# Fitting a minibinder to a Bacillales sigma factor

A lone tryptophan sits in this binding site, among helices that carry both oily and charged side chains. It belongs to an RNA polymerase sigma factor from Bacillales, the target of a 71-residue minibinder. Every structure and binding outcome here is computed, not measured.

Target: MTFNFEKEYEAHSDRIYQYIYFLVGHTETAEDLTQETFIKAMQYSTSFRQEASTFTWLMKIARNLTYDYFRRKRLIQFLPFRKEYDNRETVFTPEKWLENHEESKRLYEALHQLKLDYREAIVLRKIEGFSIKESVEILGWKEAKVKNCTERGMKALKQILLKGGEEHES

Starting binder: VSESEYKLLYRGQMAAPAEINGDEEVKLTPEEEEEVKEIQKILLKRAQKKVMKGLKKLWNIIFYGIDSDDQ

Predicted structure:
């Protein structure tokens, strides 16, 4: 298979962005990591052997880059004091483009309350529509973990949403 | 987005992180930089629509059962 940056970016960038965005929750970071995913794919294409899916391969690159980003953030979090910030910043704030979509906003916020393993499983299995086997390939998990995280994640997600719905019902 | 626009997008990405090198044909003109920003805006809007569709799909699975596109 020959990797063509233009063709693959057109075909897959929206879904790569979607995956990254559900993990990092920041528009600019997701844009940057999406672009880097396709640059890395271009750089590695000469050593790339045929896989069942170019998209699966792109997802593996995207996941690796996202986890590198998370590891760097964890190193910063271990600092005892941060003087760079004179202004308080919010820990997590939903993006403004979601403000007028109440159900989607609630769901997005609920997804970010989940453990990362649950959130990844839901995003791959229910949003992206990957099979269990494809999800195993992308995540590097055992099949049982993919199934368990999906089931437990969906249950937890529904419980979070129903709890918020109880407050709204009158 | 056209093939030439994606080639421009690729050049812009290679210019930013790898090397600060003014002698090679890696730099973008100011006009090319503005074009890259416009391409990025178009792609972001497409990507945000995809995220919204993903959220709606997941909502339907949770509250309305198995995928509702069984046509």
């Amino acid at each position: 298979m020959t990797f063509n940056f233009e063709k693959e970016y057109e075909a897959h960038s929206d879904r790569i962005y979607q995956y990254i965005y559900f993990l990092v929750g920041h528009t600019e970071t997701a844009e940057d990591l999406t672009q880097e995913t396709f640059i890395k794919a271009m750089q590695y294409s000469t050593s790339f052997r045929q896989e069942a899916s170019t998209f699966t391969w792109l997802m593996k690159i995207a996941r690796n880059l996202t986890y590198d980003y998370f590891r760097r953030k964890r190193l910063i979090q271990f600092l005892p004091f941060r003087k760079e910030y004179d202004n308080r910043e919010t820990v997590f704030t939903p993006e403004k483009w979601l403000e007028n979509h109440e159900e989607s906003k609630r769901l997005y916020e609920a997804l970010h309350q989940l453990k990362l393993d649950y959130r990844e499983a839901i995003v791959l299995r229910k949003i992206e529509g990957f099979s269990i086997k494809e999800s195993v390939e992308i995540l590097g998990w055992k099949e049982a973990k993919v199934k368990n995280c999906t089931e437990r994640g969906m249950k937890a997600l529904k419980q979070i949403l129903l709890k918020g719905g109880e407050e709204h019902e009158s | 987005v056209s093939e030439s626009e994606y080639k421009l997008l690729y050049r812009g990405q290679m210019a930013a992180p790898a090397e600060i090198n003014g002698d090679e044909e890696v730099k973008l003109t100011p006009e090319e930089e503005e074009e890259v920003k416009e391409i990025q805006k178009i792609l972001l809007k497409r990507a945000q629509k995809k995220v919204m569709k993903g959220l709606k799909k997941l909502w339907n699975i949770i509250f309305y059962g198995i995928d509702s596109d069984d046509q």

Each trial alters the parent, the best design so far. Changed residues belong to the binder, and the residues they touch belong to the target. Changes come in threes, so single causes can only be inferred.

## The acidic edge and the hydrophobic pockets

Trial 1: what do Tyr6Leu, Gln40Arg and Lys56Arg do? On the binder's first helix, Tyr6 lies against target Glu6, Tyr9 and Glu10, hydrogen bonding to the last. On its second, Gln40 and Lys56 only graze the target.

Result: predicted binding is unchanged, and the parent stays. Leu6 loses the hydrogen bond, while Arg40 pairs with Asp32 and Arg56 bonds to His101. These effects may cancel, or simply matter little.

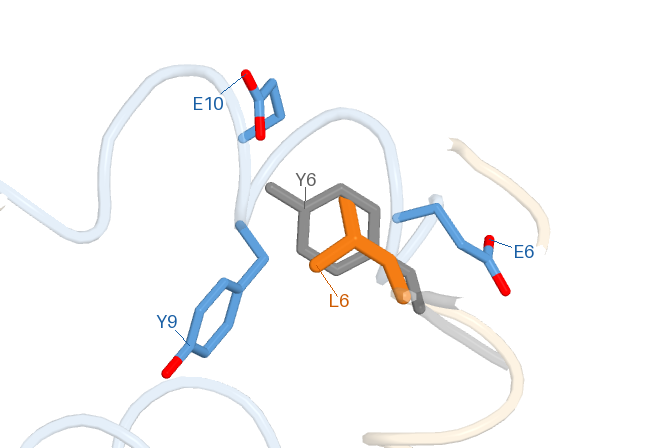
Tyr6Leu beside Glu6, Tyr9 and Glu10, with the old side chain gray, the new one orange and target residues blue. Here and below, any dashes link polar atoms that lie close in one sampled model; the discussion ignores those that don't recur across predictions.

Trial 2: how do Gln40Tyr, Leu58Tyr and Trp59Asp fare? Gln40 is peripheral, but Leu58 fills a pocket of Leu107, Leu111, Ile122, Ile127, Met154 and Leu157. Trp59 covers Glu103, Leu107 and Leu161.

Result: predicted binding is sharply reduced, with no reliable placement of the binder. Tyrosine may crowd the pocket, and aspartate may repel Glu103.

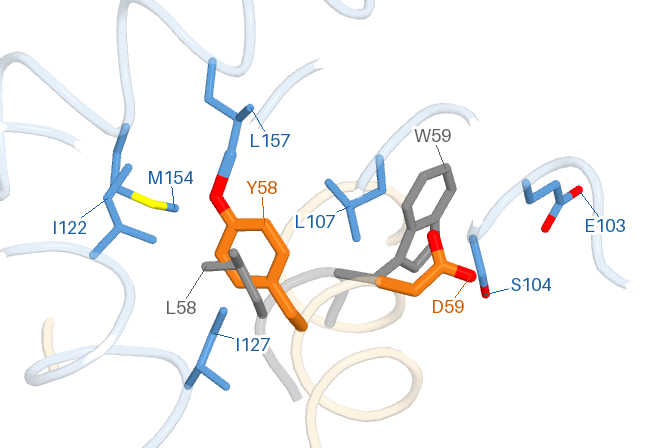
Leu58Tyr and Trp59Asp near target Glu103, Leu107, Ile122 and Ile127.

Trial 3: what about Arg46His, Leu55Ala and Phe63Tyr? Arg46 forms salt bridges with Glu10 and Asp14. Leu55 nestles among Phe22, Ser104, Leu107 and Tyr108, and Phe63 rests on Leu161.

Result: the variant is predicted to bind more weakly. His46 loses both bridges, Ala55 reaches only Phe22, and Tyr63 just brushes Leu162. Lost charge pairing and lost packing probably both contribute.

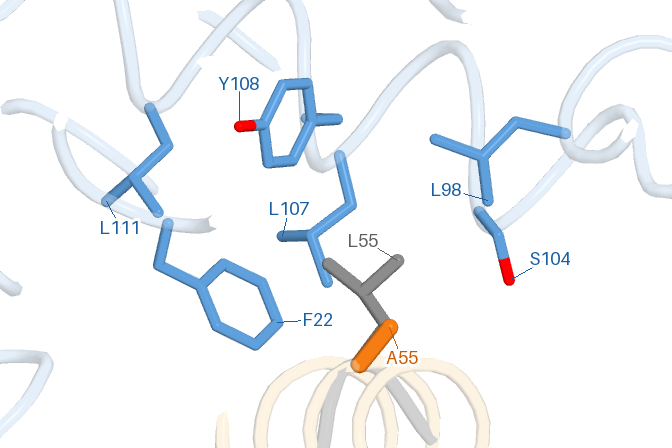
Leu55Ala among target Phe22, Ser104, Leu107 and Tyr108.

Trial 4: what if Arg46His comes with Leu55Val and Ile62Lys? Besides the bridging Arg46 and pocketed Leu55, this replaces an isoleucine lying against Leu157 and Lys158.

Result: the set is predicted to be strongly deleterious, and the complex is too uncertain to read. Valine may underfill its pocket, while lysine would bring a like charge toward Lys158.

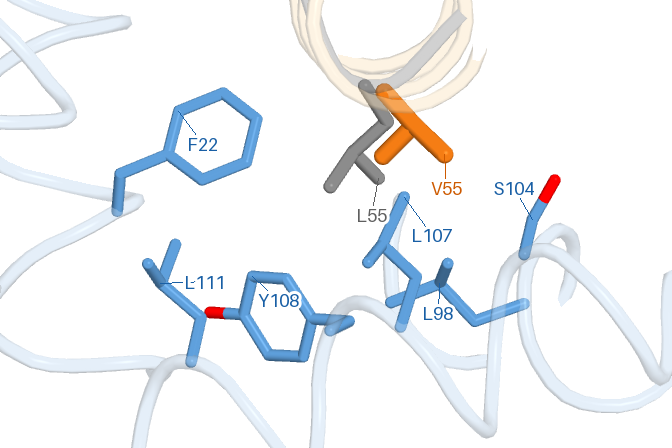
Leu55Val with target Phe22, Leu107 and Tyr108.

Trial 5: how about Tyr6Lys, Arg46Lys and Trp59Arg? The originals all touch acidic residues: Glu6 and Glu10, Glu10 and Asp14, and Glu103, respectively.

Result: predicted binding is greatly reduced. Lys6 bridges to Glu10 and Arg59 to Glu103, but Arg59 leaves both target leucines and Lys46 holds no lasting contact. The first helix also slips off Ile39. New salt bridges apparently cannot cover these losses.

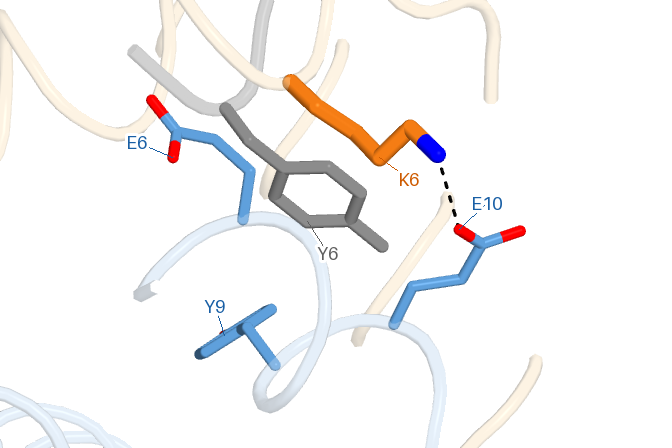
Tyr6Lys beside target Glu6, Tyr9 and Glu10.

Trial 6: what follows from Leu43Tyr, Met52Gln and Ile62Glu? Leu43 touches Tyr9, Met52 spans Trp97, Leu98, His101 and Ser104, and Ile62 meets Leu157 and Lys158.

Result: weaker binding is predicted. Tyr43 hydrogen bonds to Glu10 and Glu62 to the Lys158 backbone, but Glu62 leaves Leu157 and Gln52 keeps only Trp97. The lost nonpolar packing likely outweighs the new bonds.

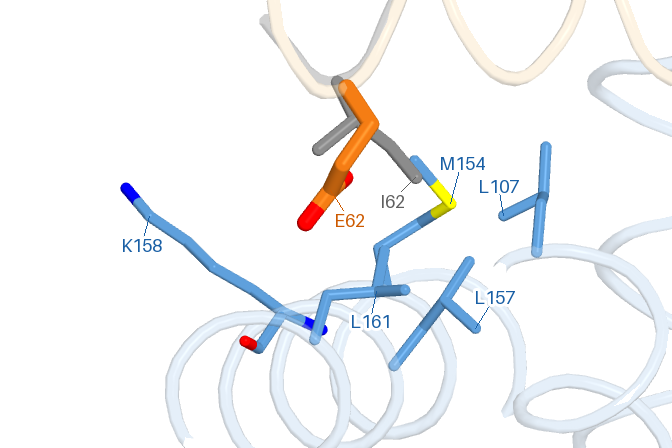
Ile62Glu near target Leu157, Lys158 and Leu161.

Trial 7: how does the binder take Tyr10Ser, Leu55His and Leu58Ile? Tyr10 covers Phe5, Ile39 and Met42, and each leucine occupies its own pocket.

Result: it is predicted to bind far more weakly. Ser10 keeps only Phe5, His55 bonds to Ser104 but loses Tyr108, and Ile58 holds just Ile122 and Ile127. Thinning three hydrophobic patches at once is the likely cost.

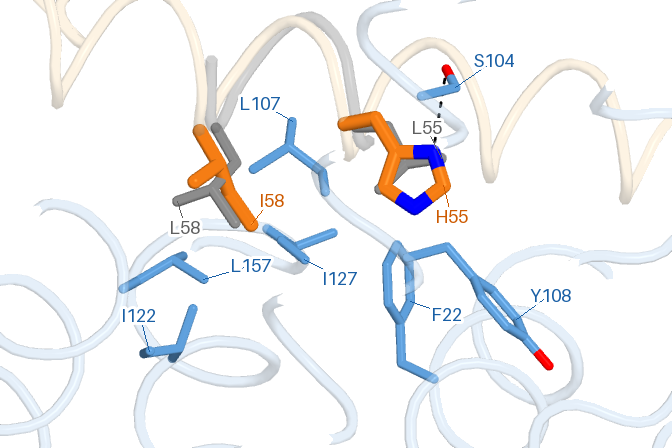
Leu58Ile and Leu55His among target Phe22, Ser104, Ile122 and Ile127.

Trial 8: what do Arg46Leu, Leu55Lys and Lys57Phe bring? Arg46 pairs with two acids, Leu55 sits by Phe22 and Leu107, and Lys57 skims Lys126 and Ile127.

Result: predicted binding drops steeply, and no dependable pose emerges. An oily residue facing acids and a charge in an oily pocket are both plausible causes.

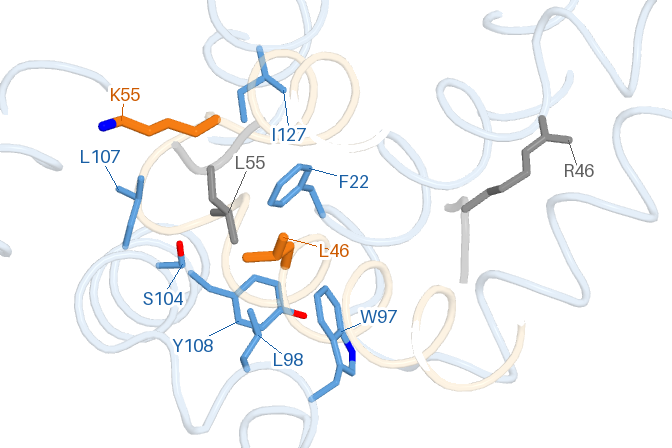
Leu55Lys and Arg46Leu laid onto the parent's pose, with target Phe22, Leu107 and Tyr108.

Trial 9: and Lys57Tyr, Leu58His and Ile62Ala? Lys57 makes little contact, whereas Leu58 and Ile62 both press on Leu157.

Result: these are predicted to be highly deleterious, again leaving the pose uncertain. Polar histidine probably suits the aliphatic pocket poorly, and alanine offers little packing beside it.

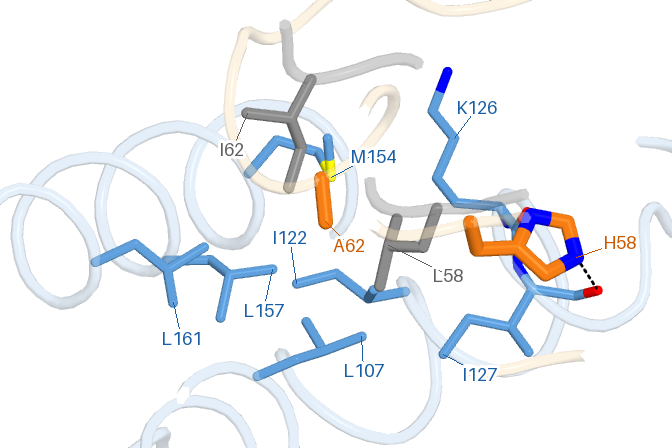
Leu58His and Ile62Ala near target Ile122, Met154 and Leu157.

## The polar middle and the aromatic cluster

Trial 10: what happens with Tyr10Lys, Ile20Arg and Lys50Gln? Tyr10 covers Phe5, Ile39 and Met42, and Ile20 has no regular partner. Lys50 touches Asp14, Gln18 and the similarly charged Arg15.

Result: predicted binding is improved, and this becomes the parent. Lys10 retains Phe5 and Met42 and adds a salt bridge to Glu6. Gln50 keeps all three neighbors without repelling Arg15. Either could explain the gain, while Arg20 stays clear of the target.

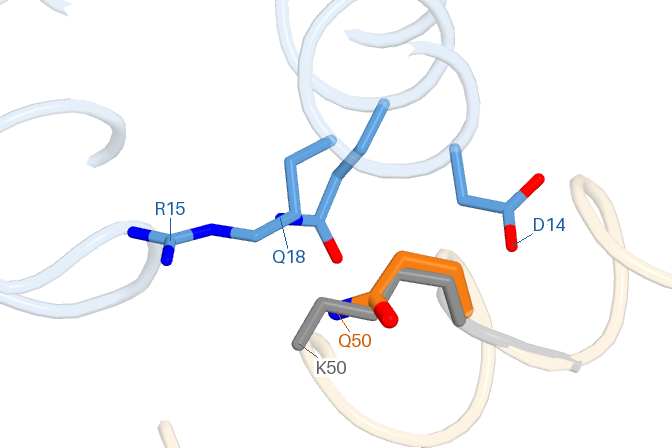
Lys50Gln beside target Asp14, Arg15 and Gln18.

Trial 11: what comes of Gln13Leu, Pro17Asp and Leu55Phe? Gln13 touches Gln35 and Ile39, Pro17 has no stable contact, and Leu55 sits in the Phe22 pocket.

Result: the variant is predicted to bind more tightly, and all three changes carry forward. Phe55 keeps leucine's partners and adds Tyr21 and Leu98, suggesting the pocket had room for a nonpolar ring. Leu13 adds Phe5, and Asp17 meets Ile39 and hydrogen bonds to Gln43, so credit may be shared.

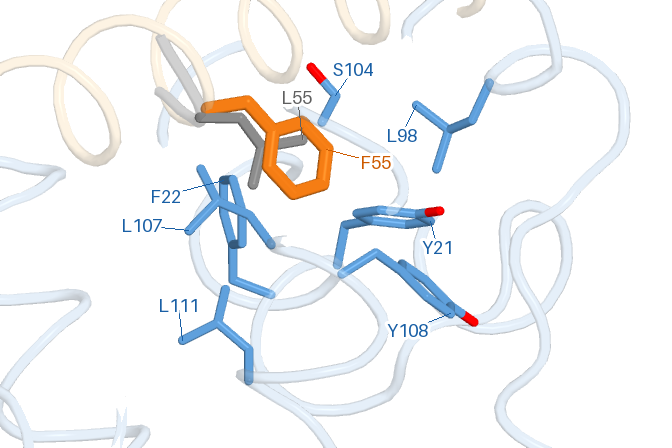
Leu55Phe among target Tyr21, Phe22, Leu98 and Tyr108.

Trial 12: do Lys7Arg, Gln48Ile and Trp59Tyr matter? Lys7 touches Glu6 and Gln48 touches Trp97. In this parent, Trp59 bonds to Glu103 and leans on Leu107.

Result: the set is predicted to be neutral and is not kept. Arg7 stays on Glu6, and Tyr59 preserves the Glu103 bond. Ile48 meets Phe92, Thr93 and Pro94, but binder Val51 loses Phe22 and Trp97, perhaps an even trade.

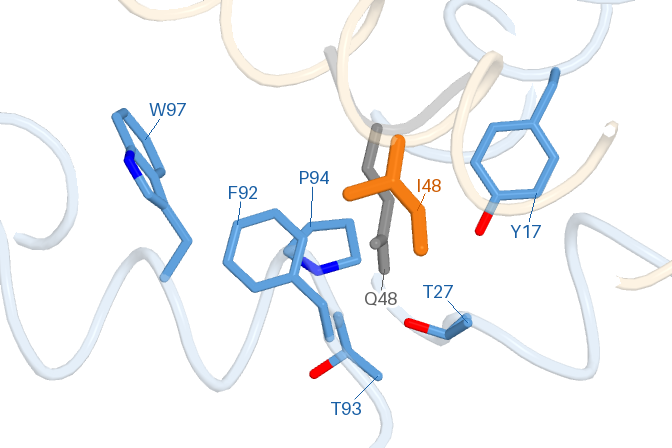
Gln48Ile near target Phe92, Thr93, Pro94 and Trp97.

## The rim and its neighboring pockets

Trial 13: what if Tyr6Leu accompanies Lys7Arg and Trp59Tyr? Tyr6 bonds to Glu10, Lys7 touches Glu6, and Trp59 meets Glu103 and Leu107.

Result: predicted binding is again unchanged. Leu6 touches only Glu6, while Arg7 and Tyr59 keep their predecessors' contacts. The hydrogen bond from Tyr6 seems dispensable.

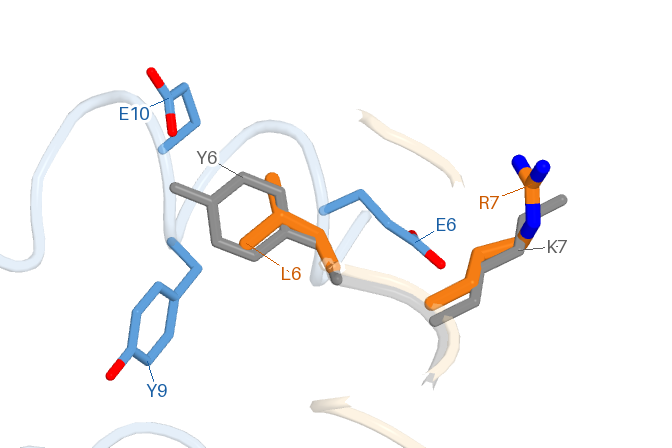
Tyr6Leu and Lys7Arg beside target Glu6, Tyr9 and Glu10.

Trial 14: how do Lys10Asp, Leu13Trp and Phe55Tyr compare? Lys10 bridges to Glu6, Leu13 covers Phe5, Gln35 and Ile39, and Phe55 extends to Tyr21.

Result: predicted binding is reduced, although Trp13 adds Tyr9 and Phe38. Asp10 loses the bridge and Met42, and Tyr55 loses Tyr21. An acid near Glu6 or a hydroxyl in the pocket could be responsible.

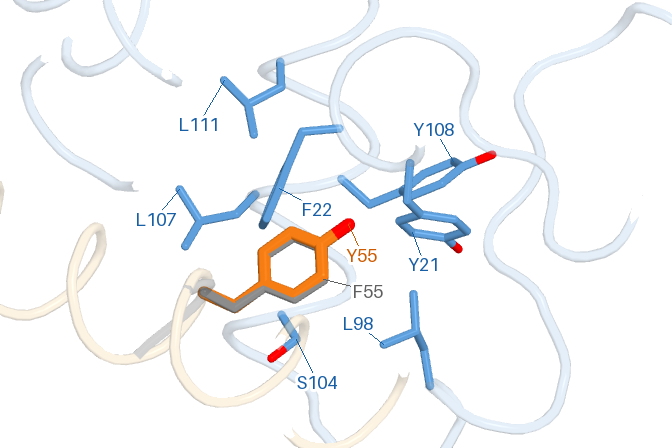
Phe55Tyr among target Tyr21, Phe22, Leu107 and Tyr108.

Trial 15: what about Glu3Arg, Leu58Ile and Asp70Ser? Glu3 touches Glu6, Leu58 fills the Ile122 pocket, and Asp70 lies in the tail without a steady partner.

Result: the changes are predicted to be neutral, so the parent stands. Arg3 stays on Glu6 and Ser70 remains free. Ile58 loses Leu111 and Leu157 but gains Lys126. Isoleucine seems tolerable here, so its companions may have driven the loss in trial 7.

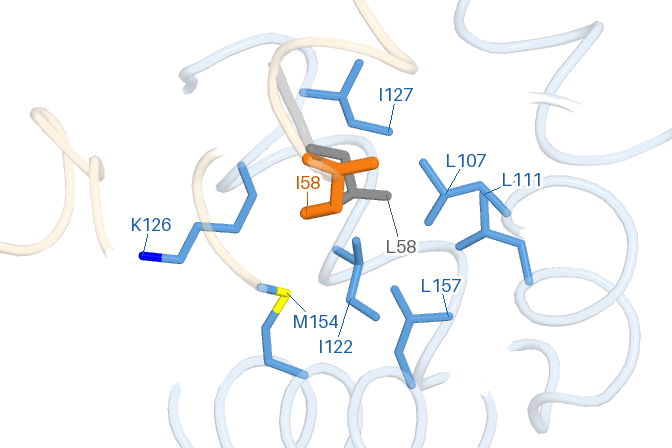
Leu58Ile among target Leu107, Ile122, Ile127 and Met154.

Trial 16: what do Gln50Asp, Phe63Tyr and Gln71Phe do? Gln50 lies along Asp14 and Arg15 and hydrogen bonds to Gln18. Phe63 touches Leu161, and Gln71 is unengaged.

Result: the design is predicted to bind more weakly. Tyr63 keeps Leu161 and Phe71 finds no partner. Shorter Asp50 loses Arg15 and puts a negative charge against Asp14, making it the likeliest cause.

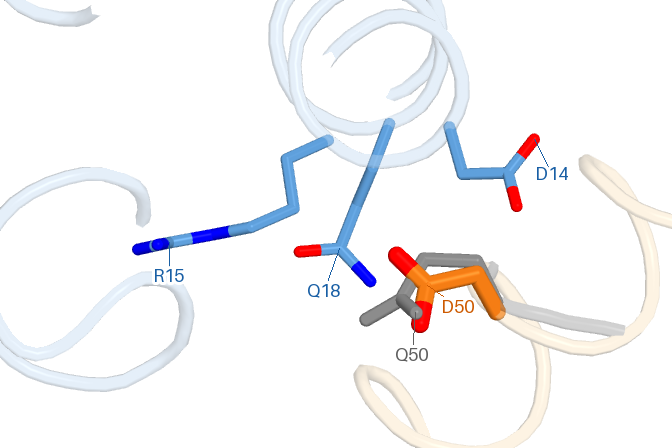
Gln50Asp beside target Asp14, Arg15 and Gln18.

Trial 17: how do Ala47Ile, Val51Met and Met52Ser fare? Ala47 faces Tyr17, Val51 fits among Tyr17, Gln18, Tyr21, Phe22 and Trp97, and Met52 spans Trp97, His101 and Ser104.

Result: a large reduction in binding is predicted. Ile47 adds Asp14, but Met51 loses Tyr17 and Trp97, and Ser52 keeps only Trp97. Binder Leu44 also leaves Tyr17 and Thr27, suggesting that added bulk at 47 and 51 unsettles the helix's fit.

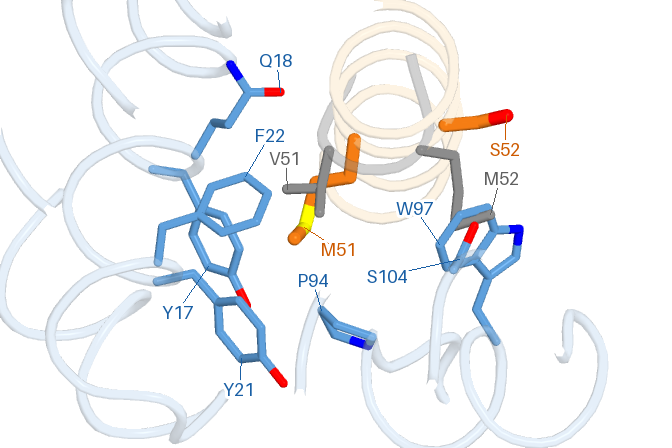
Val51Met and Met52Ser near target Tyr17, Tyr21, Phe22 and Trp97.

Trial 18: what follows from Tyr6Ala, Gln50Asn and Ser68Tyr? Tyr6 covers Glu6, Tyr9 and Glu10, Gln50 spans Asp14, Arg15 and Gln18, and Ser68 grazes Lys126.

Result: the trio is predicted to be deleterious. Ala6 keeps only Glu6, and Tyr68 has no lasting contact. Asn50 bonds to Gln18 and the Asp14 backbone but, like aspartate, misses Arg15, so glutamine's length may matter.

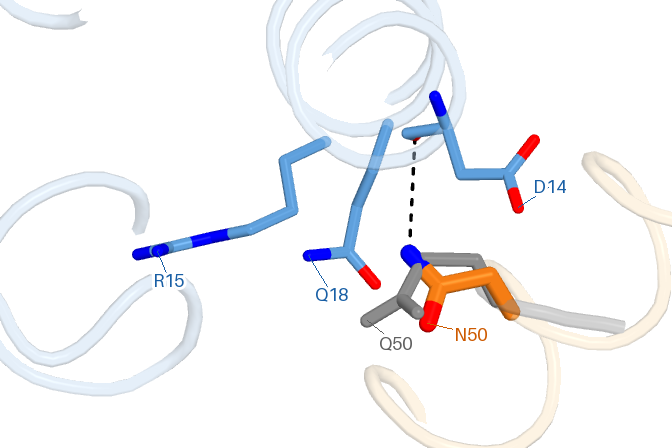
Gln50Asn beside target Asp14, Arg15 and Gln18.

## What this target wants

The best design comes from trial 11 and carries Tyr10Lys, Gln13Leu, Pro17Asp, Ile20Arg, Lys50Gln and Leu55Phe. It is predicted to bind more tightly than the start, with a confidently modeled interface.

Final binder: VSESEYKLLKRGLMAADAERNGDEEVKLTPEEEEEVKEIQKILLKRAQKQVMKGFKKLWNIIFYGIDSDDQ

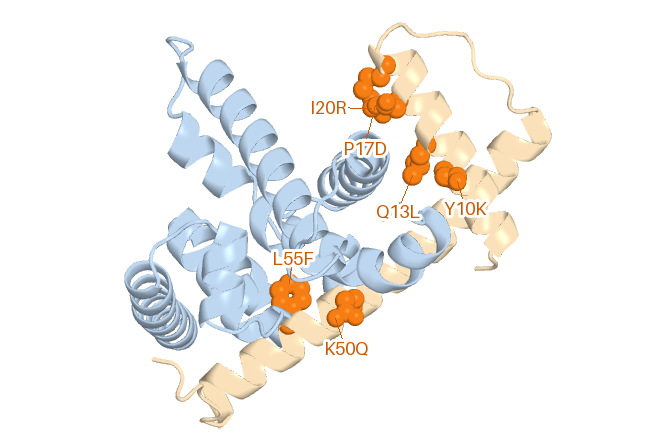
The final complex, with the target pale blue, the binder pale orange and side chains that differ from the start as orange spheres.

The predictions favor a hydrophobic stripe along the binder's second helix: compact Ala47 and Val51 against the target's aromatic rings, Met52 over Trp97, phenylalanine at 55, leucine or isoleucine at 58, an aromatic at 59 and isoleucine at 62. Around it, they favor Arg46 for target Glu10 and Asp14, and a long, neutral glutamine at 50. On the first helix, Lys10, Leu13 and Asp17 suit the surface around target Phe5, Glu6, Ile39 and Gln43, while positions 3 and 7 appear permissive.

Though no change was tried alone, the predictions argue against small or polar residues at 52, 55 and 62, polar rings at 58, charges at 59, acids at 10 and 50, and replacing Arg46. Above all, they disfavor giving up hydrophobic packing for an extra hydrogen bond or salt bridge.